# Editing a minibinder against a YbhB/YbcL family protein

The binder covered a largely hydrophobic face of its target, a YbhB/YbcL family Raf kinase inhibitor-like protein from Secundilactobacillus silagei. Strands formed the floor of this site, with loops around its rim. The 77-residue binder laid its first helix across the floor and paired a strand with the target's edge. All structures and outcomes here came from computation, not from an assay.

Target sequence: MAISLIDYDAVPRTGFPFIHWLAANIPVSQEISADFSRRYKGPQGQNSWMSRFYALDDSYFMDHYAGPNPPEIPHRYTLTMYALSRNTTLKNGFYYNEFLDQLENCVLDEARLQILAL

Starting binder: MARITFNFEDEEEVKEFLRSLAGVLEFLEENGFRLEEQFEATINGKRHRITLIRLEDGSFTLRIRELTEEEIEELEQ

This is the structural model for those sequences.
Amino acid sequence: MAISLIDYDAVPRTGFPFIHWLAANIPVSQEISADFSRRYKGPQGQNSWMSRFYALDDSYFMDHYAGPNPPEIPHRYTLTMYALSRNTTLKNGFYYNEFLDQLENCVLDEARLQILAL
Amino acid sequence: MARITFNFEDEEEVKEFLRSLAGVLEFLEENGFRLEEQFEATINGKRHRITLIRLEDGSFTLRIRELTEEEIEELEQ
């Protein structure tokens, strides 16, 4: 299983979508606890805090789940779950383009949800 | 869960996927999101409505139903 969480409603402010979470090779039977992103040993990708646009020096949280930033208005966050035919070759710290390239030929099923953040 | 459309070949695979989806939604609620009781999903290109049903032990289950053509037209107006 793979997951992406992306805020496309960020585009008017910054010019680009904000990637909050990328994760791959999650076992289908995996329990997903509140601390899952911190404890998961499989590959997680770079979120948008890595962008030079934000000029952050601390990369500690950039390859994990980044929670919603309280917006001035509600944003629609796109959660996509992918059922995979095989594990990807992605390694921790991968980029979104590498994520998309890997998924091109191994996605069995896709569920995409819009979720509001307050 | 009246109508679910997936490309899965096995009913057990569908159940596991839905349980994983519920688990991810629980994670998001615990990590900064406030989930609505009903929201829209696109599953393999077809639009669905998801209803969260909260259980007494603090977990929830999902009811997923494919939208009718009438419902889709109403949303697009």

A script chose the edits. Each mutant was built from and compared with the incumbent, the best design so far, and its edits were carried forward only if it outranked that design.

## F17->M + N31->I

Binder F17 lay against target M81, A83 and A111, while binder N31 hydrogen-bonded to target A34 and Y65. Under these edits, predicted affinity moved sharply downward. The mutant could not be placed reliably on the target. Losing an aromatic ring and a polar amide together may have loosened both ends of the helix.

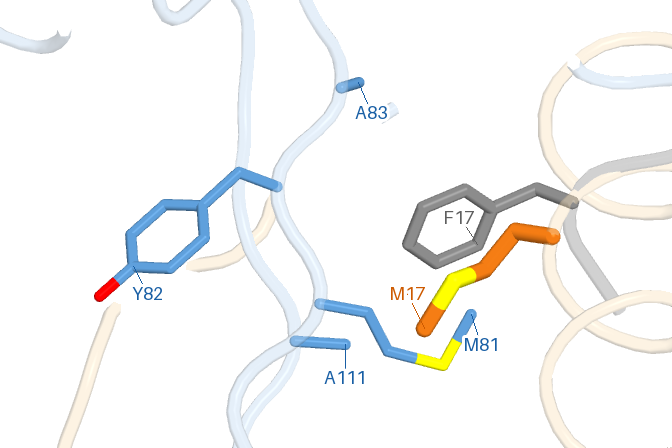
F17->M near target M81, Y82, A83 and A111, with the old side chain gray, the new one orange and the target blue. Here and below, any dashes link polar atoms that lie close in one sampled model; some don't hold up in repeat predictions, and the text doesn't count them.

## V24->L + F27->Y

Binder V24 touched target I3, L79 and M81; binder F27 sat among target W21, I32, A34, F36 and Y65. With both edits adopted, the binder was predicted to bind more loosely. L24 traded target L79 for W21 and I32, while Y27 kept the old contacts and added target S33. Burying a hydroxyl in this greasy pocket may have been costly.

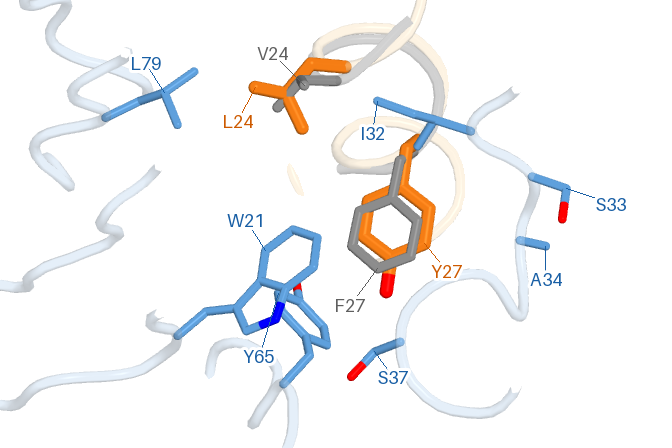
V24->L + F27->Y among target W21, I32, A34, Y65 and L79.

## N31->I + T42->W

Binder N31 held target A34 and Y65, and binder T42 paired backbone to backbone with target R112. The predicted interaction suffered. W42 preserved the pairing, but I31 lost steady contact with the target. Position 31 was the likelier cause, since isoleucine has no side-chain group to hydrogen-bond with the backbone of target A34.

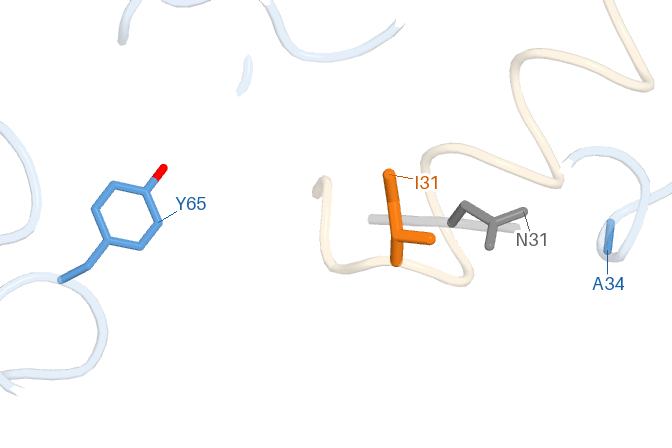
N31->I beside target A34 and Y65.

## F27->H + F33->Y

Binder F27 filled the pocket by target W21, and binder F33 nestled among target L5, P68, Y77, I115 and A117. Under these edits, computed affinity fell steeply. No dependable bound arrangement emerged. Both edits put polar atoms into largely nonpolar surroundings, a plausible penalty, though their shares could not be separated.

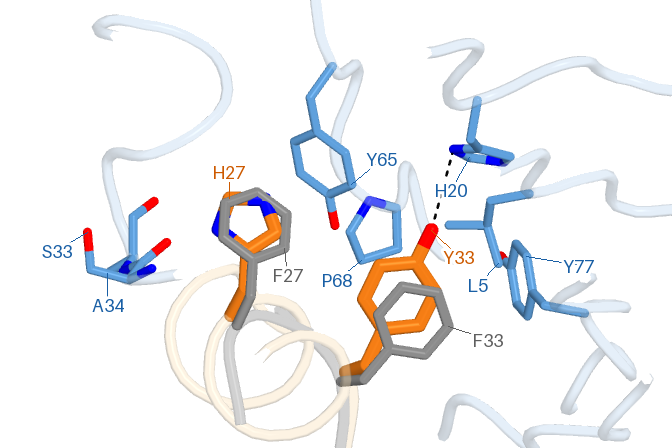
F27->H + F33->Y near target L5, A34, Y65, P68 and Y77.

## E16->P + F27->Y

Binder E16 rested on target V28 from the first helix, which also presented F27 to the target's W21 pocket. This mutant was expected to bind more loosely. P16 made no lasting contact, Y27 again added target S33, and binder T42 lost its pairing with target R112. Proline lacks the backbone NH that a helix needs, so distortion may have compounded any cost of the hydroxyl.

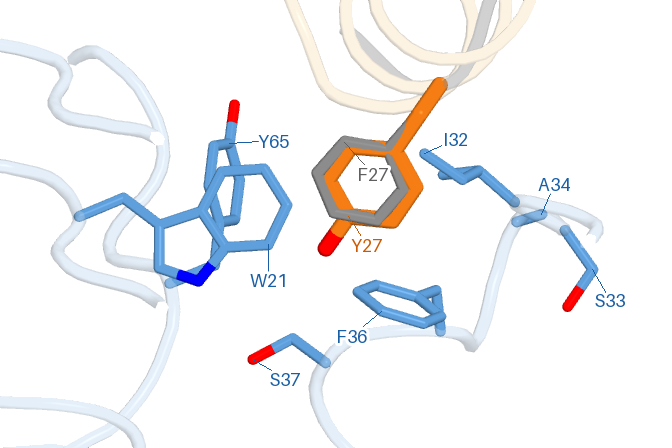
F27->Y among target W21, I32, S33, A34, F36 and Y65.

## E30->D + L35->F

Binder E30 touched target A34 and hydrogen-bonded to its backbone, while binder L35 only grazed target I115. The predicted interaction was essentially unaffected, and the incumbent stayed. The shorter D30 kept the contact but not the hydrogen bond, and F35 settled against target I115. Either both changes mattered little or they offset each other.

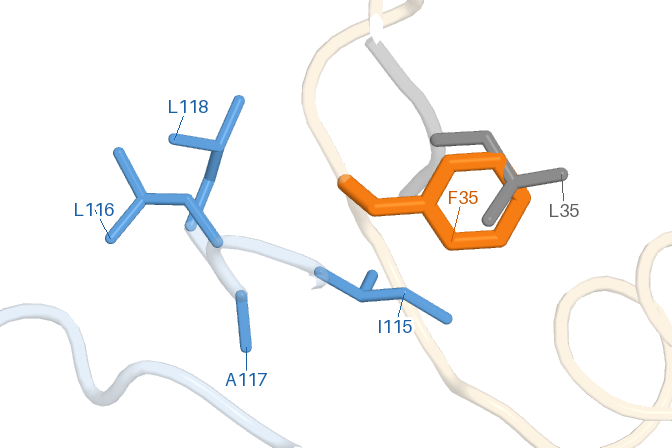
L35->F beside target I115, L116, A117 and L118.

## V24->F + E36->K

Binder V24 faced target I3, L79 and M81, and binder E36 brushed target L116. Under these edits, modelled affinity hardly moved, so neither was kept. F24 left target L79 but reached W21, I26 and I32, and K36 leaned on target L116. The site evidently had room for a ring at position 24, yet broader contact brought no net gain.

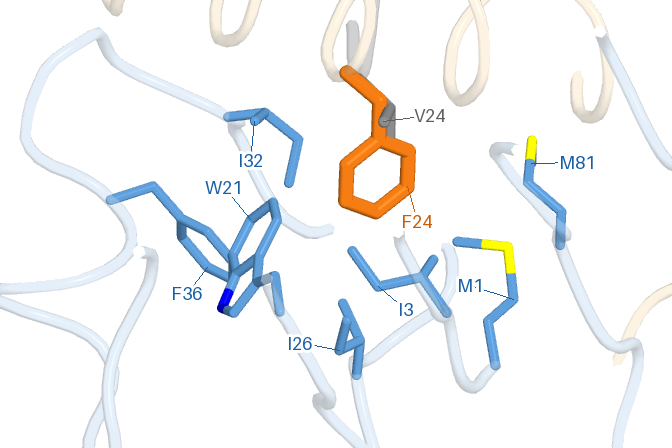
V24->F among target I3, W21, I26, I32 and M81.

## E30->Q + E69->P

Binder E30 engaged target A34, whereas binder E69, in the second helix, had no regular target contact. Once these edits were adopted, the binder was predicted to bind more tightly, and this mutant became the incumbent. Q30 kept both the contact and the hydrogen bond with target A34, and P69 remained off the interface. The contacts did not explain the gain. A neutral amide may suit the target's backbone better than a carboxylate, or proline may have steadied the start of its helix.

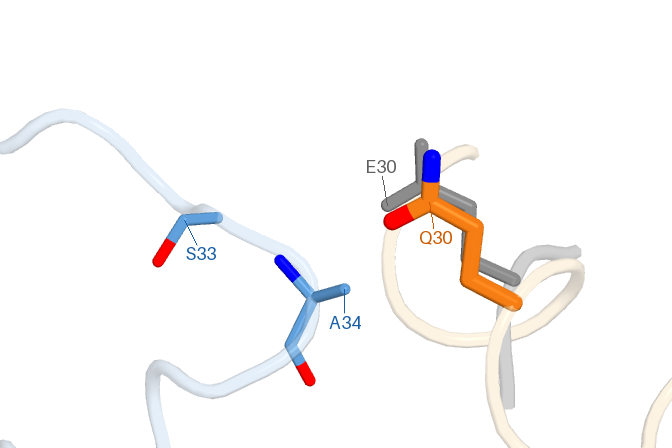
E30->Q beside target S33 and A34.

## F27->M + L28->F

Binder F27 spanned target W21, I32, A34, F36, S37 and Y65, and its neighbor L28 touched target Y65. The predicted interaction suffered badly. F28 added target L5, W21, L79 and I115, but M27 retained only W21, A34 and Y65. Binder Q30 and N31 also lost their hydrogen bonds to the target. Methionine probably filled the pocket less well, and the new ring may have displaced the end of the helix.

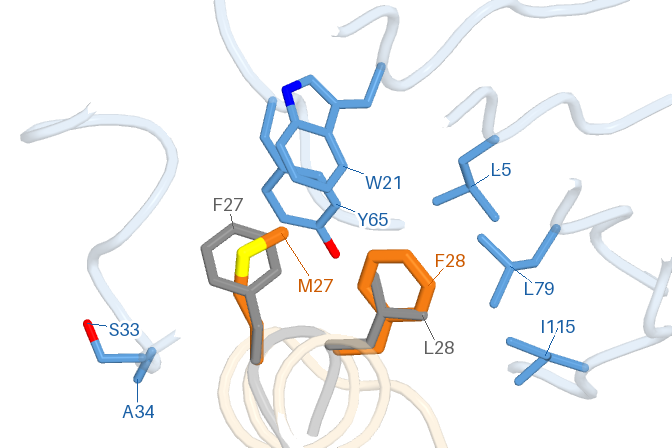
F27->M + L28->F among target L5, W21, A34, Y65, L79 and I115.

## F8->N + G23->R

In the incumbent, binder F8 had no persistent target contact and binder G23 barely reached target I32. Under these edits, predicted affinity moved upward, giving a new incumbent that also carried Q30 and P69. R23 lay along target I32 and hydrogen-bonded to the backbone of target V28. N8 stayed clear of the target, while binder F17 gained target Y82, A83 and D109. Arginine plausibly helped by bridging to the rim and by favoring a helix more than glycine does, although N8 may have contributed.

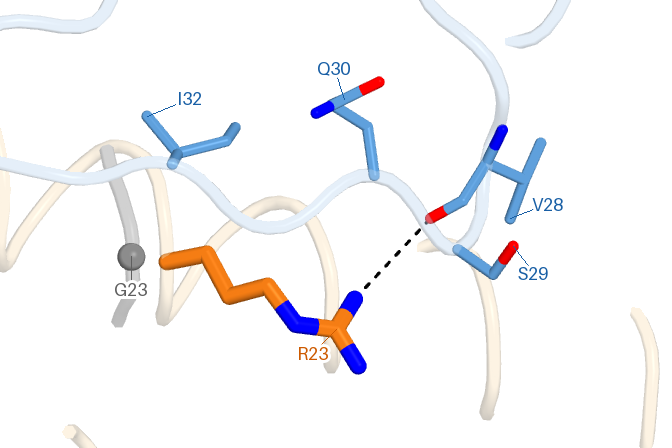
G23->R beside target V28, S29, Q30 and I32.

## M1->G + R34->V

Binder M1 had no settled target contact; binder R34 paired with the backbone of target L116 and lay against target L118. The mutant was predicted to bind far more loosely. V34 preserved both interactions and G1 skimmed target Q114, but binder A41 lost target L113 and binder T42 lost target R112. The binder's edge strand seemed to have shifted, for reasons the edited residues' contacts did not reveal.

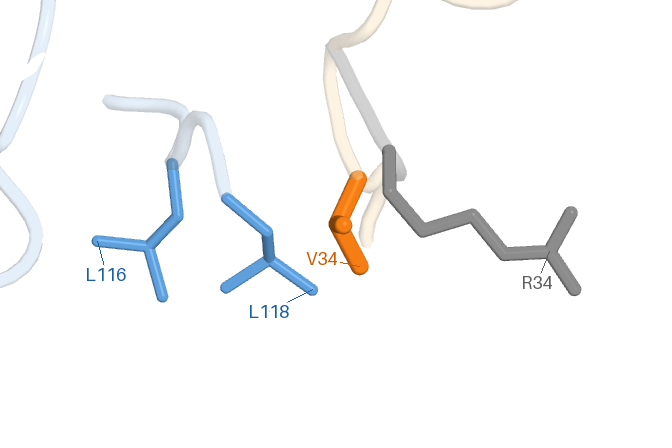
R34->V beside target L116 and L118.

## L25->M + Q30->Y

Binder L25 lightly touched target L79 and L113, and binder Q30 now rested on target A34 without its earlier hydrogen bond. The computed interaction suffered greatly. M25 made firmer contact with target L113, but Y30 scarcely met target A34, and binder L28 and N31 lost interactions with target Y65. A bulky ring may have fitted poorly where slimmer polar side chains had been accommodated.

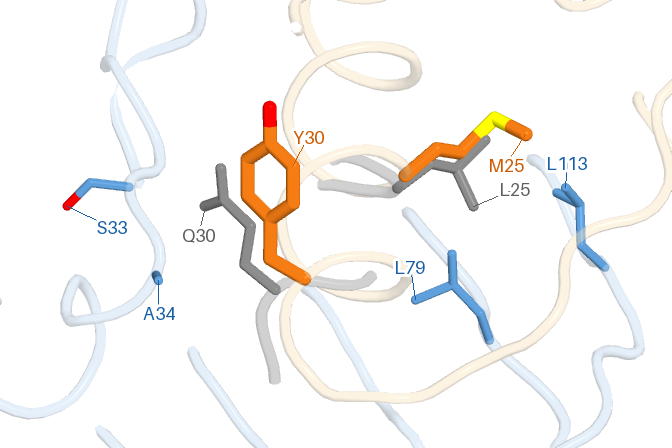
L25->M + Q30->Y near target S33, A34, L79 and L113.

## R23->Q + L35->F

Binder R23 engaged target V28 and I32, and binder L35 lay against target I115. Under these edits, predicted affinity dropped sharply. Q23 still touched target I32 but moved its hydrogen bond from the backbone of V28 to that of I32; F35 stayed on target I115. Because L35->F had appeared in a neutral mutant, losing arginine's reach or charge was the likelier cause, though that earlier background differed.

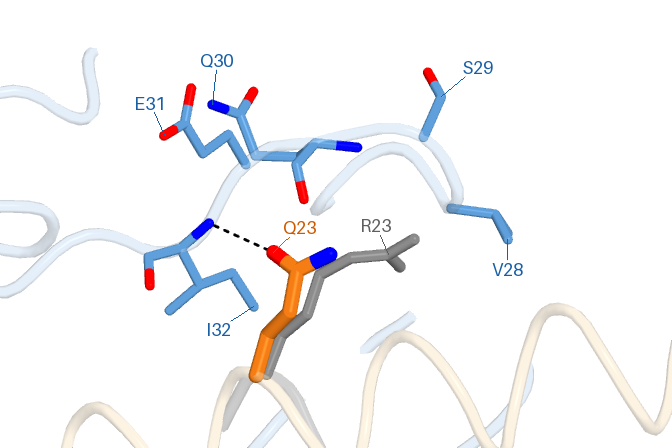
R23->Q beside target V28, S29, Q30, E31 and I32.

## G32->A + R34->E

Binder G32 passed lightly over target P68, A117 and L118, and binder R34 engaged target L116 and L118. With these edits, the binder was expected to bind much more loosely. A32 pressed against target P68, while E34 kept the backbone pairing but lost target L118. Alanine may have strained a turn suited to glycine. Arginine itself may also have mattered, since the valine mutant had fared poorly even with L118 contact intact.

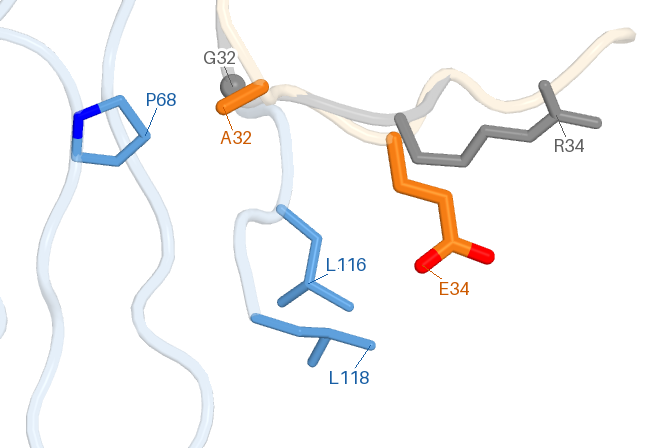
G32->A + R34->E near target P68, L116 and L118.

## F17->R + A41->Q

Binder F17 covered target M81, Y82, A83 and D109 through A111, and binder A41 touched target L113. The predicted interaction suffered severely. R17 kept only target A83 and a salt bridge to D109. Q41 lost its contact, and binder T42 and N44 lost hydrogen bonds to the target's edge strand. The ion pair apparently could not repay the loss of nonpolar packing at these positions.

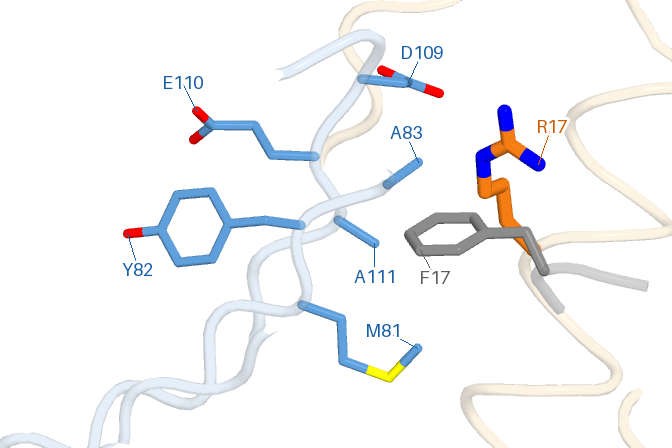
F17->R among target M81, Y82, A83, D109, E110 and A111.

## V24->M + N44->K

Binder V24 contacted target I3, L79 and M81, while binder N44 hydrogen-bonded to target D109 and the backbone of E110. Under these edits, modelled affinity moved downward. M24 retained the old contacts and added target W21 and I32, but K44 disengaged despite the nearby acids. Since a larger residue at 24 had been tolerated before, the lost asparagine hydrogen bonds were the likelier explanation.

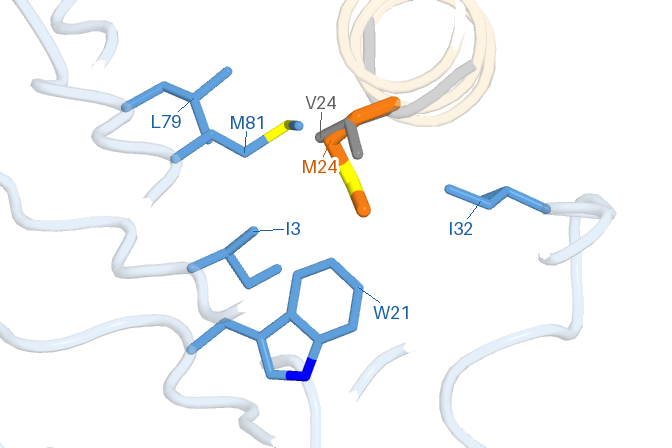
V24->M among target I3, W21, I32, L79 and M81.

## What the target wants from a binder

The best design carried F8->N + G23->R + E30->Q + E69->P. It was predicted to bind far better than the start, with a confidently modelled interface.

Final binder: MARITFNNEDEEEVKEFLRSLARVLEFLEQNGFRLEEQFEATINGKRHRITLIRLEDGSFTLRIRELTPEEIEELEQ

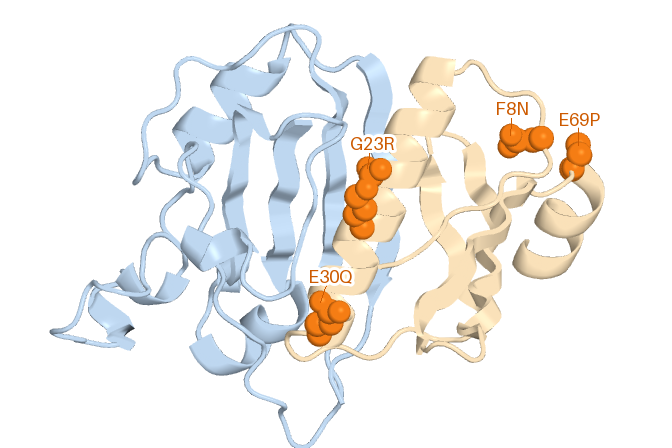
The final complex, with the target pale blue, the binder pale orange and side chains that differ from the start as orange spheres.

Edits always came in pairs, so preferences at single positions remained inferences. The predictions favored phenylalanine at binder positions 17, 27 and 33, facing the target's nonpolar patches around M81, W21 and P68 respectively. Aliphatic residues at binder positions 21, 24 and 28 covered the floor between them, and extra bulk at 24 or 28 showed no benefit.

At the rim, the predictions favored polar side chains able to reach the target's backbone: binder R23 toward target V28, N31 toward A34 and N44 toward E110, with neutral Q30 beside target A34. They also favored keeping binder G32, R34 and the small A41, along with the backbone pairings to target R112 and L116.

The predictions argued against polar replacements for the interface phenylalanines, proline within the first helix, a bulky ring at binder position 30, and giving up established hydrogen bonds for extra hydrophobic contact or a complementary charge.